An aspartate on a β-strand of the target, a Staphylococcus HMA domain-containing protein, was the most distinctive residue of this site: the starting nanobody met it with both a hydrogen bond and a salt bridge. All structures and binding effects here were computed, and would need confirming by experiment.

Target: METGYVKVTQLTTEVQQQQLSERLLRLIGVVSVDIDMTTQTLALTYDTPANLNTIEKEIYDAGFPVIQSYKGV

Starting nanobody: QVQLVESGGGLVQAGGSLRLSCAASGRPVSSITVGWYRQAPGKQRELVAAISSDGITDYGDFVKGRFTISRGNAKNTVYLQMNSLSVEDTAVYYCAAMSGLIRNRFIGVEPVYRYWGQGTQVTVSS

Folding the sequences together gives this model.
């Protein structure tokens, strides 16, 4: 079980928040998605086959540019 | 985004009961997943009980029907009713929350919880 953080742009509405959270939760291996709208930062927990790279790609494909990402401790 | 304050801990005799409270602020308890964890000295922190926003519950194996997690939406508080306590239940009890979306079968998985209270001590004497 790993934790990762992804900071994005253009994530400004509650509808976007809900749709992105649901989209990411549909990825195999994604366990939870928590989005801080103030910082536009997603906190995720995930396991294989999901990884931070595949999560970032899905966020980008959903229309949200990724500025930064990192693994949690 | 979510703040949690535990209360209700204390000294209780074996066989007794205790109710812990976790007062939440920042989000309604009906919209978050809340868990209770405990840690005894020298042991790893372990799940006691968890409740999802839609009311699905999970319990640690050691609970064996003795504890019940519930929530009071009017007071924005999650409760842990602990019955039939024994000395093995002595620990610091922590309330934890996660405010996003989670697959319900994982509400007992500790890494999903981002928000933690400071803990309340429960001591069970013989």
């Amino acid at each position: 079980m790993e934790t990762g953080y992804v900071k994005v742009t253009q994530l400004t509405t509650e509808v976007q928040q809900q749709q992105l959270s649901e989209r990411l939760l549909r990825l195999i291996g994604v366990v939870s998605v928590d989005i801080d709208m103030t910082t536009q930062t997603l906190a995720l927990t995930y396991d294989t086959p999901a990884n931070l790279n595949t999560i970032e790609k899905e966020i980008y494909d959903a229309g949200f540019p990724v500025i930064q990402s990192y693994k949690g401790v | 985004q979510v703040q949690l304050v535990e209360s209700g801990g204390g000294l209780v005799q074996a066989g007794g009961s205790l109710r812990l409270s976790c007062a939440a602020s920042g989000r309604p308890v009906s919209s978050i997943t809340v868990g209770w964890y405990r840690q005894a000295p020298g042991k790893q922190r372990e799940l006691v009980a968890a409740i999802s926003s839609d009311g699905i519950t999970d319990y640690g194996d050691f609970v064996k029907g003795r504890f019940t997690i519930s929530r009071g939406n009017a007071k924005n508080t999650v409760y842990l009713q602990m019955n039939s306590l024994s000395v093995e239940d002595t620990a610091v009890y922590y309330c934890a929350a996660m405010s996003g979306l989670i697959r319900n079968r994982f509400i007992g998985v500790e890494p999903v919880y981002r928000y933690w209270g400071q803990g309340t001590q429960v001591t069970v004497s013989s």

Numbering is sequential along each chain, with no antibody scheme applied. The starting nanobody used CDR3 to reach that aspartate, D34, along with the rest of its strand and a nearby helix. Each mutant was built on, and compared with, the best design so far, called the template.

## Mutant 1: I102V

I102V was predicted to strengthen binding and was carried forward. Valine, one carbon smaller, still rested against target S32. Elsewhere, binder Q1 gained a hydrogen bond to target D36 and the binder's G100 backbone gained one to D34, while binder P111 lost touch with target M1. The smaller side chain may have let CDR3 settle differently.

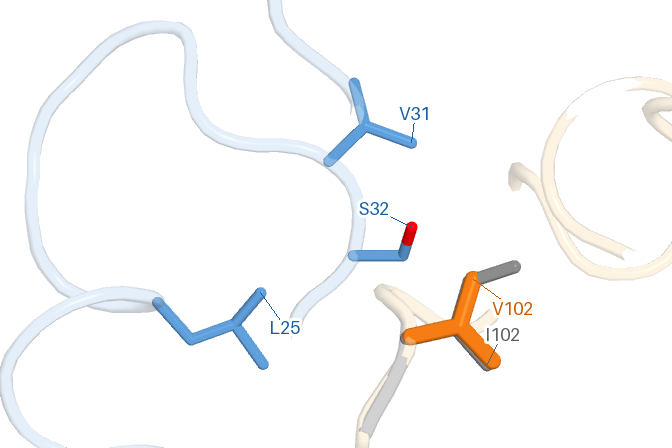
I102V, with the old side chain in gray, the new one in orange, and target L25, V31 and S32 in blue. Here and below, any dashes link polar atoms that lie close in one sampled model; a bond that most other predictions lack is treated as absent in the text.

## Mutant 2: S99G

Versus the template, S99G was predicted to bind far worse. Binder S99 had hydrogen-bonded to target D34, and the mutant could not be placed reliably. Glycine removes the hydroxyl and frees the backbone, either of which could have unsettled CDR3.

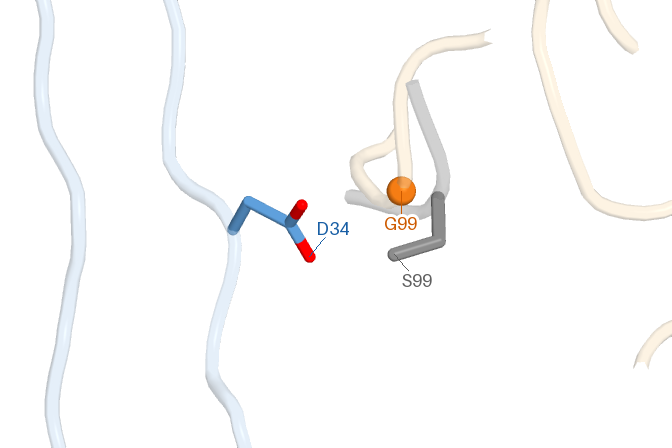
S99G laid onto the template's pose, beside target D34.

## Mutant 3: L101D

L101D was classed as strongly affinity-reducing in the predictions. The CDR3 leucine had lain against S21, E22 and L25 of the target helix, its backbone hydrogen-bonded to that of target V33. No dependable pose emerged with aspartate, which probably suffered from losing hydrophobic surface and bringing a negative charge near E22.

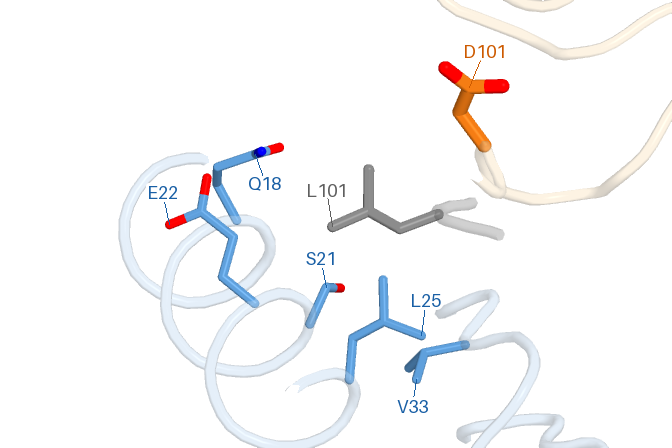
L101D laid onto the template's pose, with target S21, E22, L25 and V33.

## Mutant 4: I56T and M98H

With I56T and M98H together, predicted affinity rose, and both joined the template. Binder position 56, in CDR2, made no consistent target contact before or after. In CDR3, H98 kept methionine's contacts with target S32 and D34 and added a hydrogen bond to S32, although the binder's G100 bond to D34 and V112 contact with S32 disappeared. A polar ring plausibly suited this polar stretch of strand, but neither substitution was tested alone.

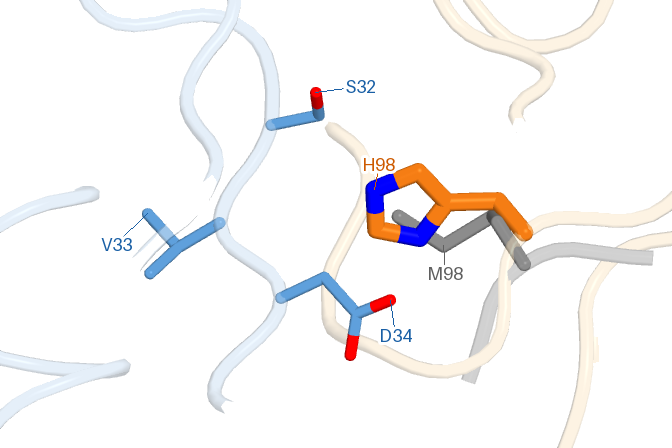
M98H beside target S32, V33 and D34.

## Mutant 5: S53T

All told, the S53T mutant was expected to bind about as well as the template, and it was not kept. Neither side chain at this CDR2 position engaged the target steadily, so the extra methyl presumably had little to act on.

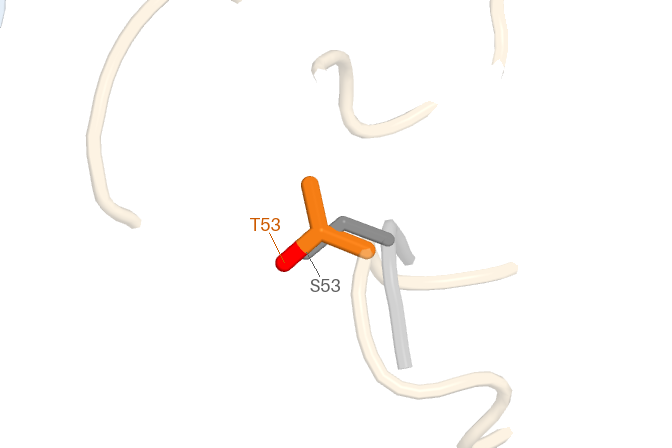
S53T, with no target residue near enough to draw.

## Mutant 6: F106W

F106W left the modelled hold on the target far looser. Tryptophan in this CDR3 slot touched target M1 and V31, as phenylalanine had, while binder R114 lost contact with target A43. The larger ring may have shifted the loop, though the contacts hardly explained so large a drop.

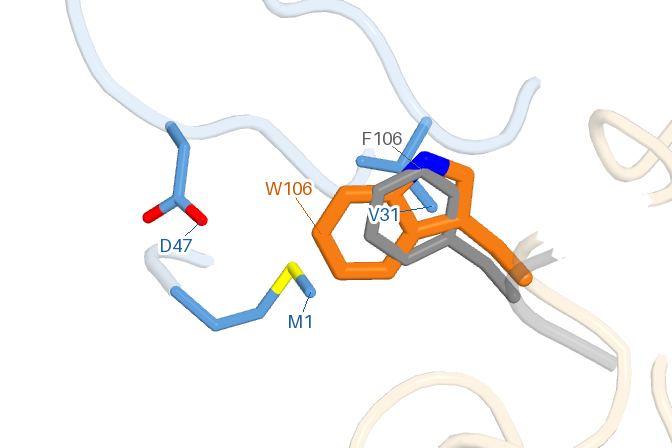
F106W near target M1, V31 and D47.

## Mutant 7: R114Y

R114Y was predicted to weaken binding sharply. This arginine, late in CDR3, had formed the salt bridge with target D34 and leaned on A43. The mutant's placement was uncertain, but a neutral tyrosine cannot replace that charge pairing, which was the likely cost.

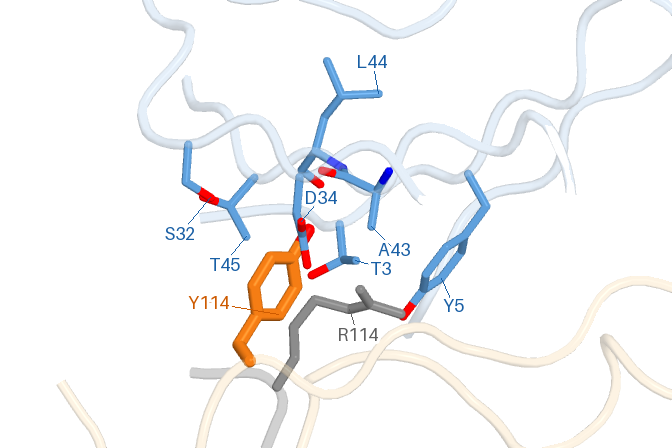
R114Y among target residues including Y5, D34, A43 and T45.

## Mutant 8: L101Y

Compared with the template, L101Y bound far worse in the predictions. Tyrosine kept the backbone bond to target V33 and the contacts with S21 and L25, but lost E22. A long, flat ring probably fitted the helix less well than a compact, branched leucine.

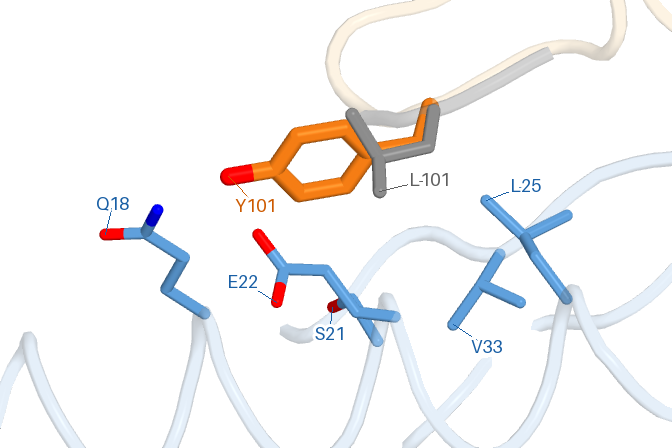
L101Y beside target S21, E22, L25 and V33.

## Mutant 9: S99G and V109L

The pairing of S99G with V109L was computed to be affinity-reducing. Binder G99 only grazed target D34, where serine had made a hydrogen bond. Further along CDR3, L109 met target M1 as valine had, while binder F106 lost its M1 contact. Given the earlier S99G result, glycine was the likelier cause. The drop was smaller this time, but the template had also changed, so V109L could not be credited.

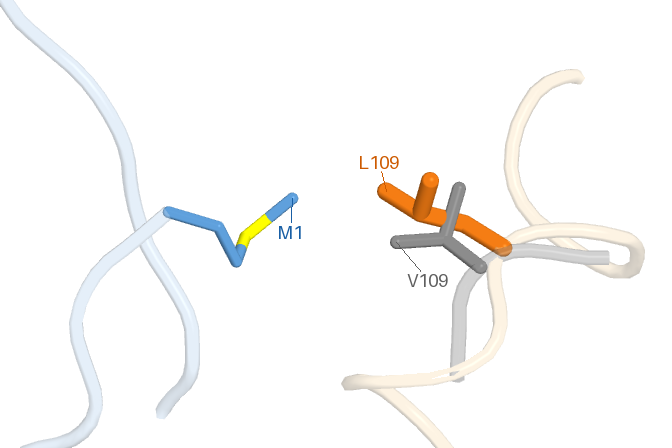
V109L next to target M1.

## Mutant 10: R114E

With R114E, predicted affinity fell steeply. The salt bridge to target D34 was no longer possible, and no convincing complex emerged. Glutamate would face a like charge there, so repulsion may have added to the loss.

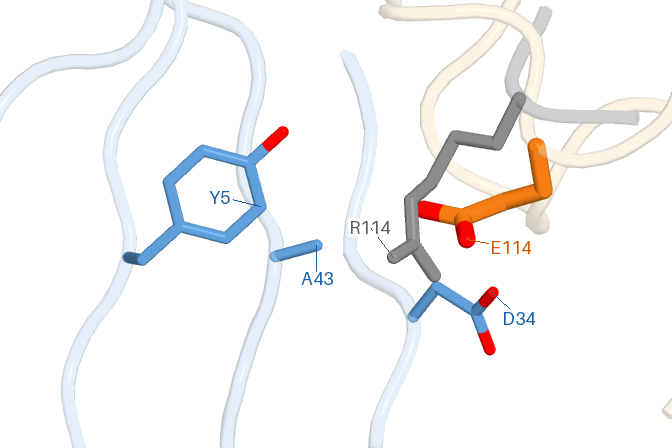
R114E laid onto the template's pose, with target Y5, D34 and A43.

## Mutant 11: L101F

Overall, the L101F mutant was predicted to bind much more weakly. Leucine's fit against target S21, E22 and L25 gave way to an uncertain pose. Since phenylalanine is hydrophobic and lacks tyrosine's hydroxyl, size and shape seemed to matter here as well as polarity.

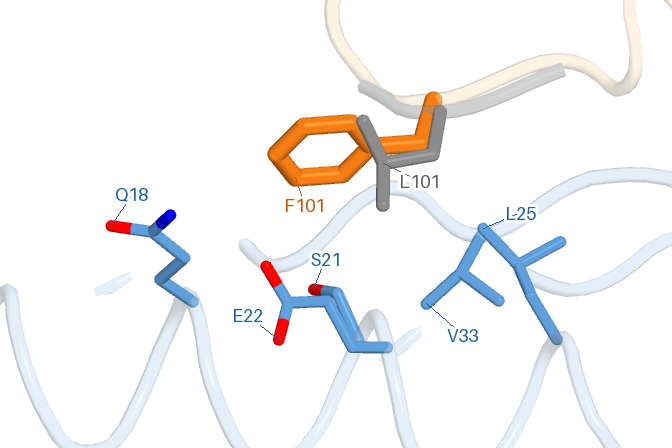
L101F near target S21, E22, L25 and V33.

## Mutant 12: R114T

R114T greatly loosened the binder's predicted grip. The mutant had no trustworthy pose to inspect, but threonine is short and uncharged, and presumably could not stand in for arginine at target D34 and A43.

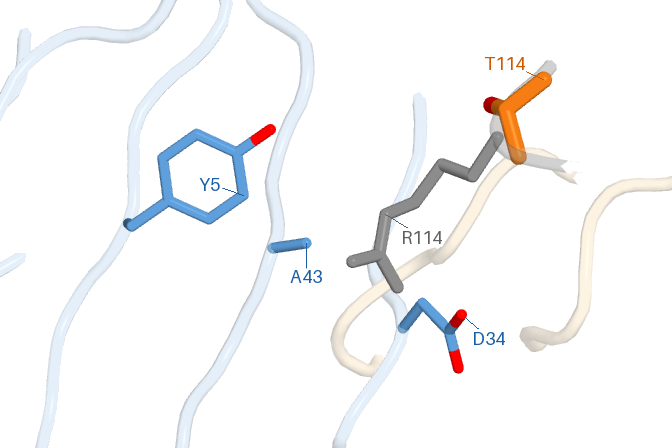
R114T laid onto the template's pose, with target Y5, D34 and A43.

## Mutant 13: R103H and V109P

Together, R103H and V109P were predicted to weaken binding severely. R103, in CDR3, had hydrogen-bonded to the target backbone at L25, L27 and V30, nestled against L25 and V31, and paired its own backbone with V31. Binder V109 had touched target M1. The mutant could not be positioned with confidence. Histidine lacks arginine's reach and spread of hydrogen-bond donors, while proline restricts the backbone, so either or both could have been responsible.

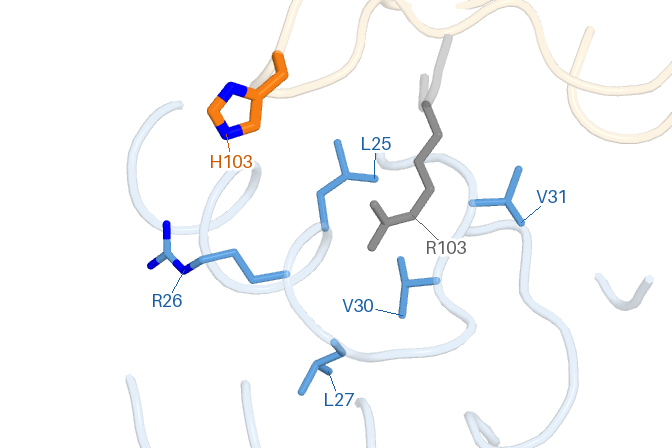
R103H laid onto the template's pose, with target L25, L27, V30 and V31.

## Mutant 14: V109S

Versus the template, V109S was predicted to bind better, and it was carried forward. Serine only brushed target M1, where valine had sat against it, but binder P111 regained contact with M1 and binder V112 with target S32. A small polar residue may have let its neighbours move closer to the target.

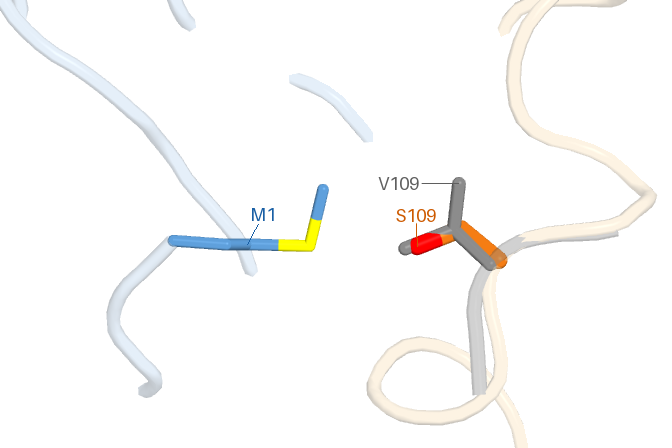
V109S next to target M1.

## Mutant 15: L101Y

On the template now carrying S109, L101Y was classed as strongly reducing predicted affinity. As before, tyrosine retained target S21, L25 and the backbone bond to V33, but lost E22. The change at binder position 109 apparently did nothing to accommodate a ring against the helix.

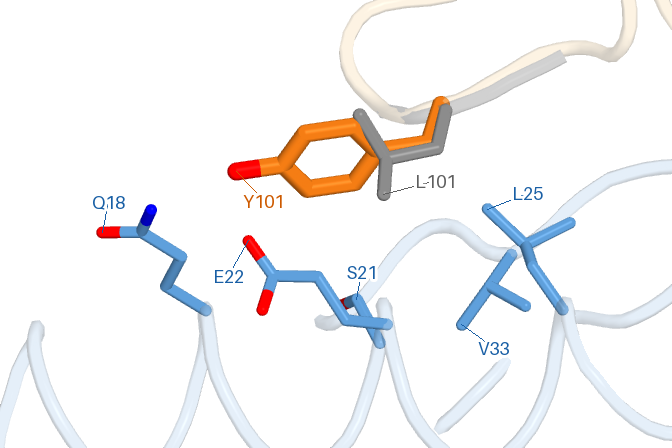
L101Y with target Q18, S21, E22, L25 and V33.

## Mutant 16: R114D

With R114D, computed affinity dropped a long way. Arginine's contacts with target D34 and A43 were replaced by no reliable pose. Aspartate might repel D34, but neutral replacements had also fared very poorly, so losing arginine's charge and reach was the simplest shared explanation.

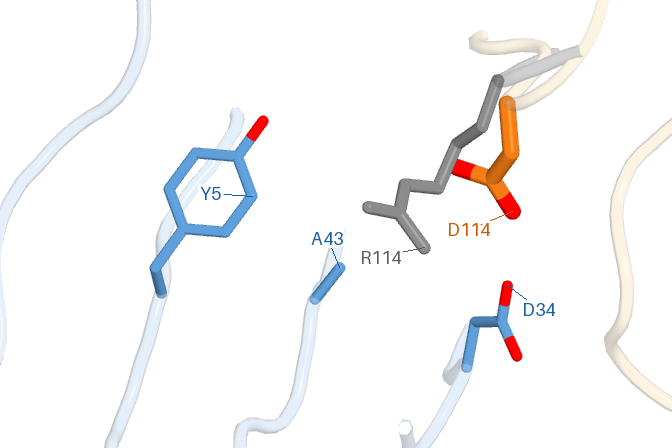
R114D laid onto the template's pose, with target Y5, D34 and A43.

## What the predictions favored

The best design of the series carried I56T, M98H, I102V and V109S. It was predicted to bind far better than the start, with moderate confidence in the modelled interface.

Final nanobody: QVQLVESGGGLVQAGGSLRLSCAASGRPVSSITVGWYRQAPGKQRELVAAISSDGTTDYGDFVKGRFTISRGNAKNTVYLQMNSLSVEDTAVYYCAAHSGLVRNRFIGSEPVYRYWGQGTQVTVSS

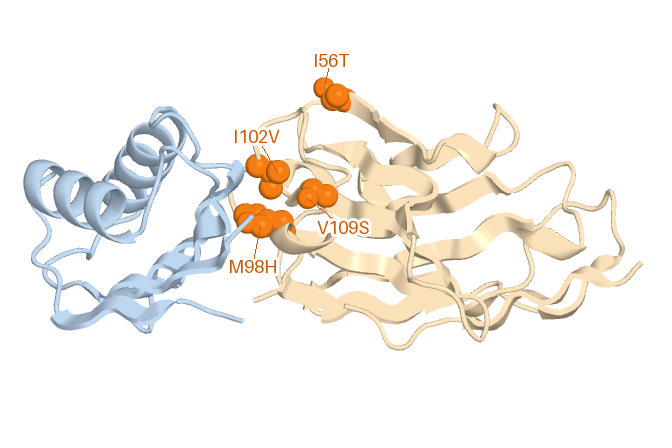
The final complex, with the target in pale blue, the binder in pale orange, and the side chains that differ from the start as orange spheres.

The predictions favored a CDR3 lying along the target strand from V31 to D34, with the backbones of binder L101 and R103 bonded to it. Around target D34 they favored polar partners, S99 for a hydrogen bond and R114 for a salt bridge, with binder H98 bonding to S32 nearby, though its benefit was seen only alongside T56. Against the helix they preferred leucine at binder position 101, and by target M1 and V31, phenylalanine over tryptophan at 106. Binder R103 looked worth keeping for its bonds to the target backbone, although it was never changed alone. Smaller side chains did better at binder positions 102 (valine) and 109 (serine).

The binder substitutions to avoid, by these predictions, were glycine at 99, aromatic rings or aspartate at 101, extra bulk at 106, acidic or neutral replacements for R114, and the combination of H103 with P109.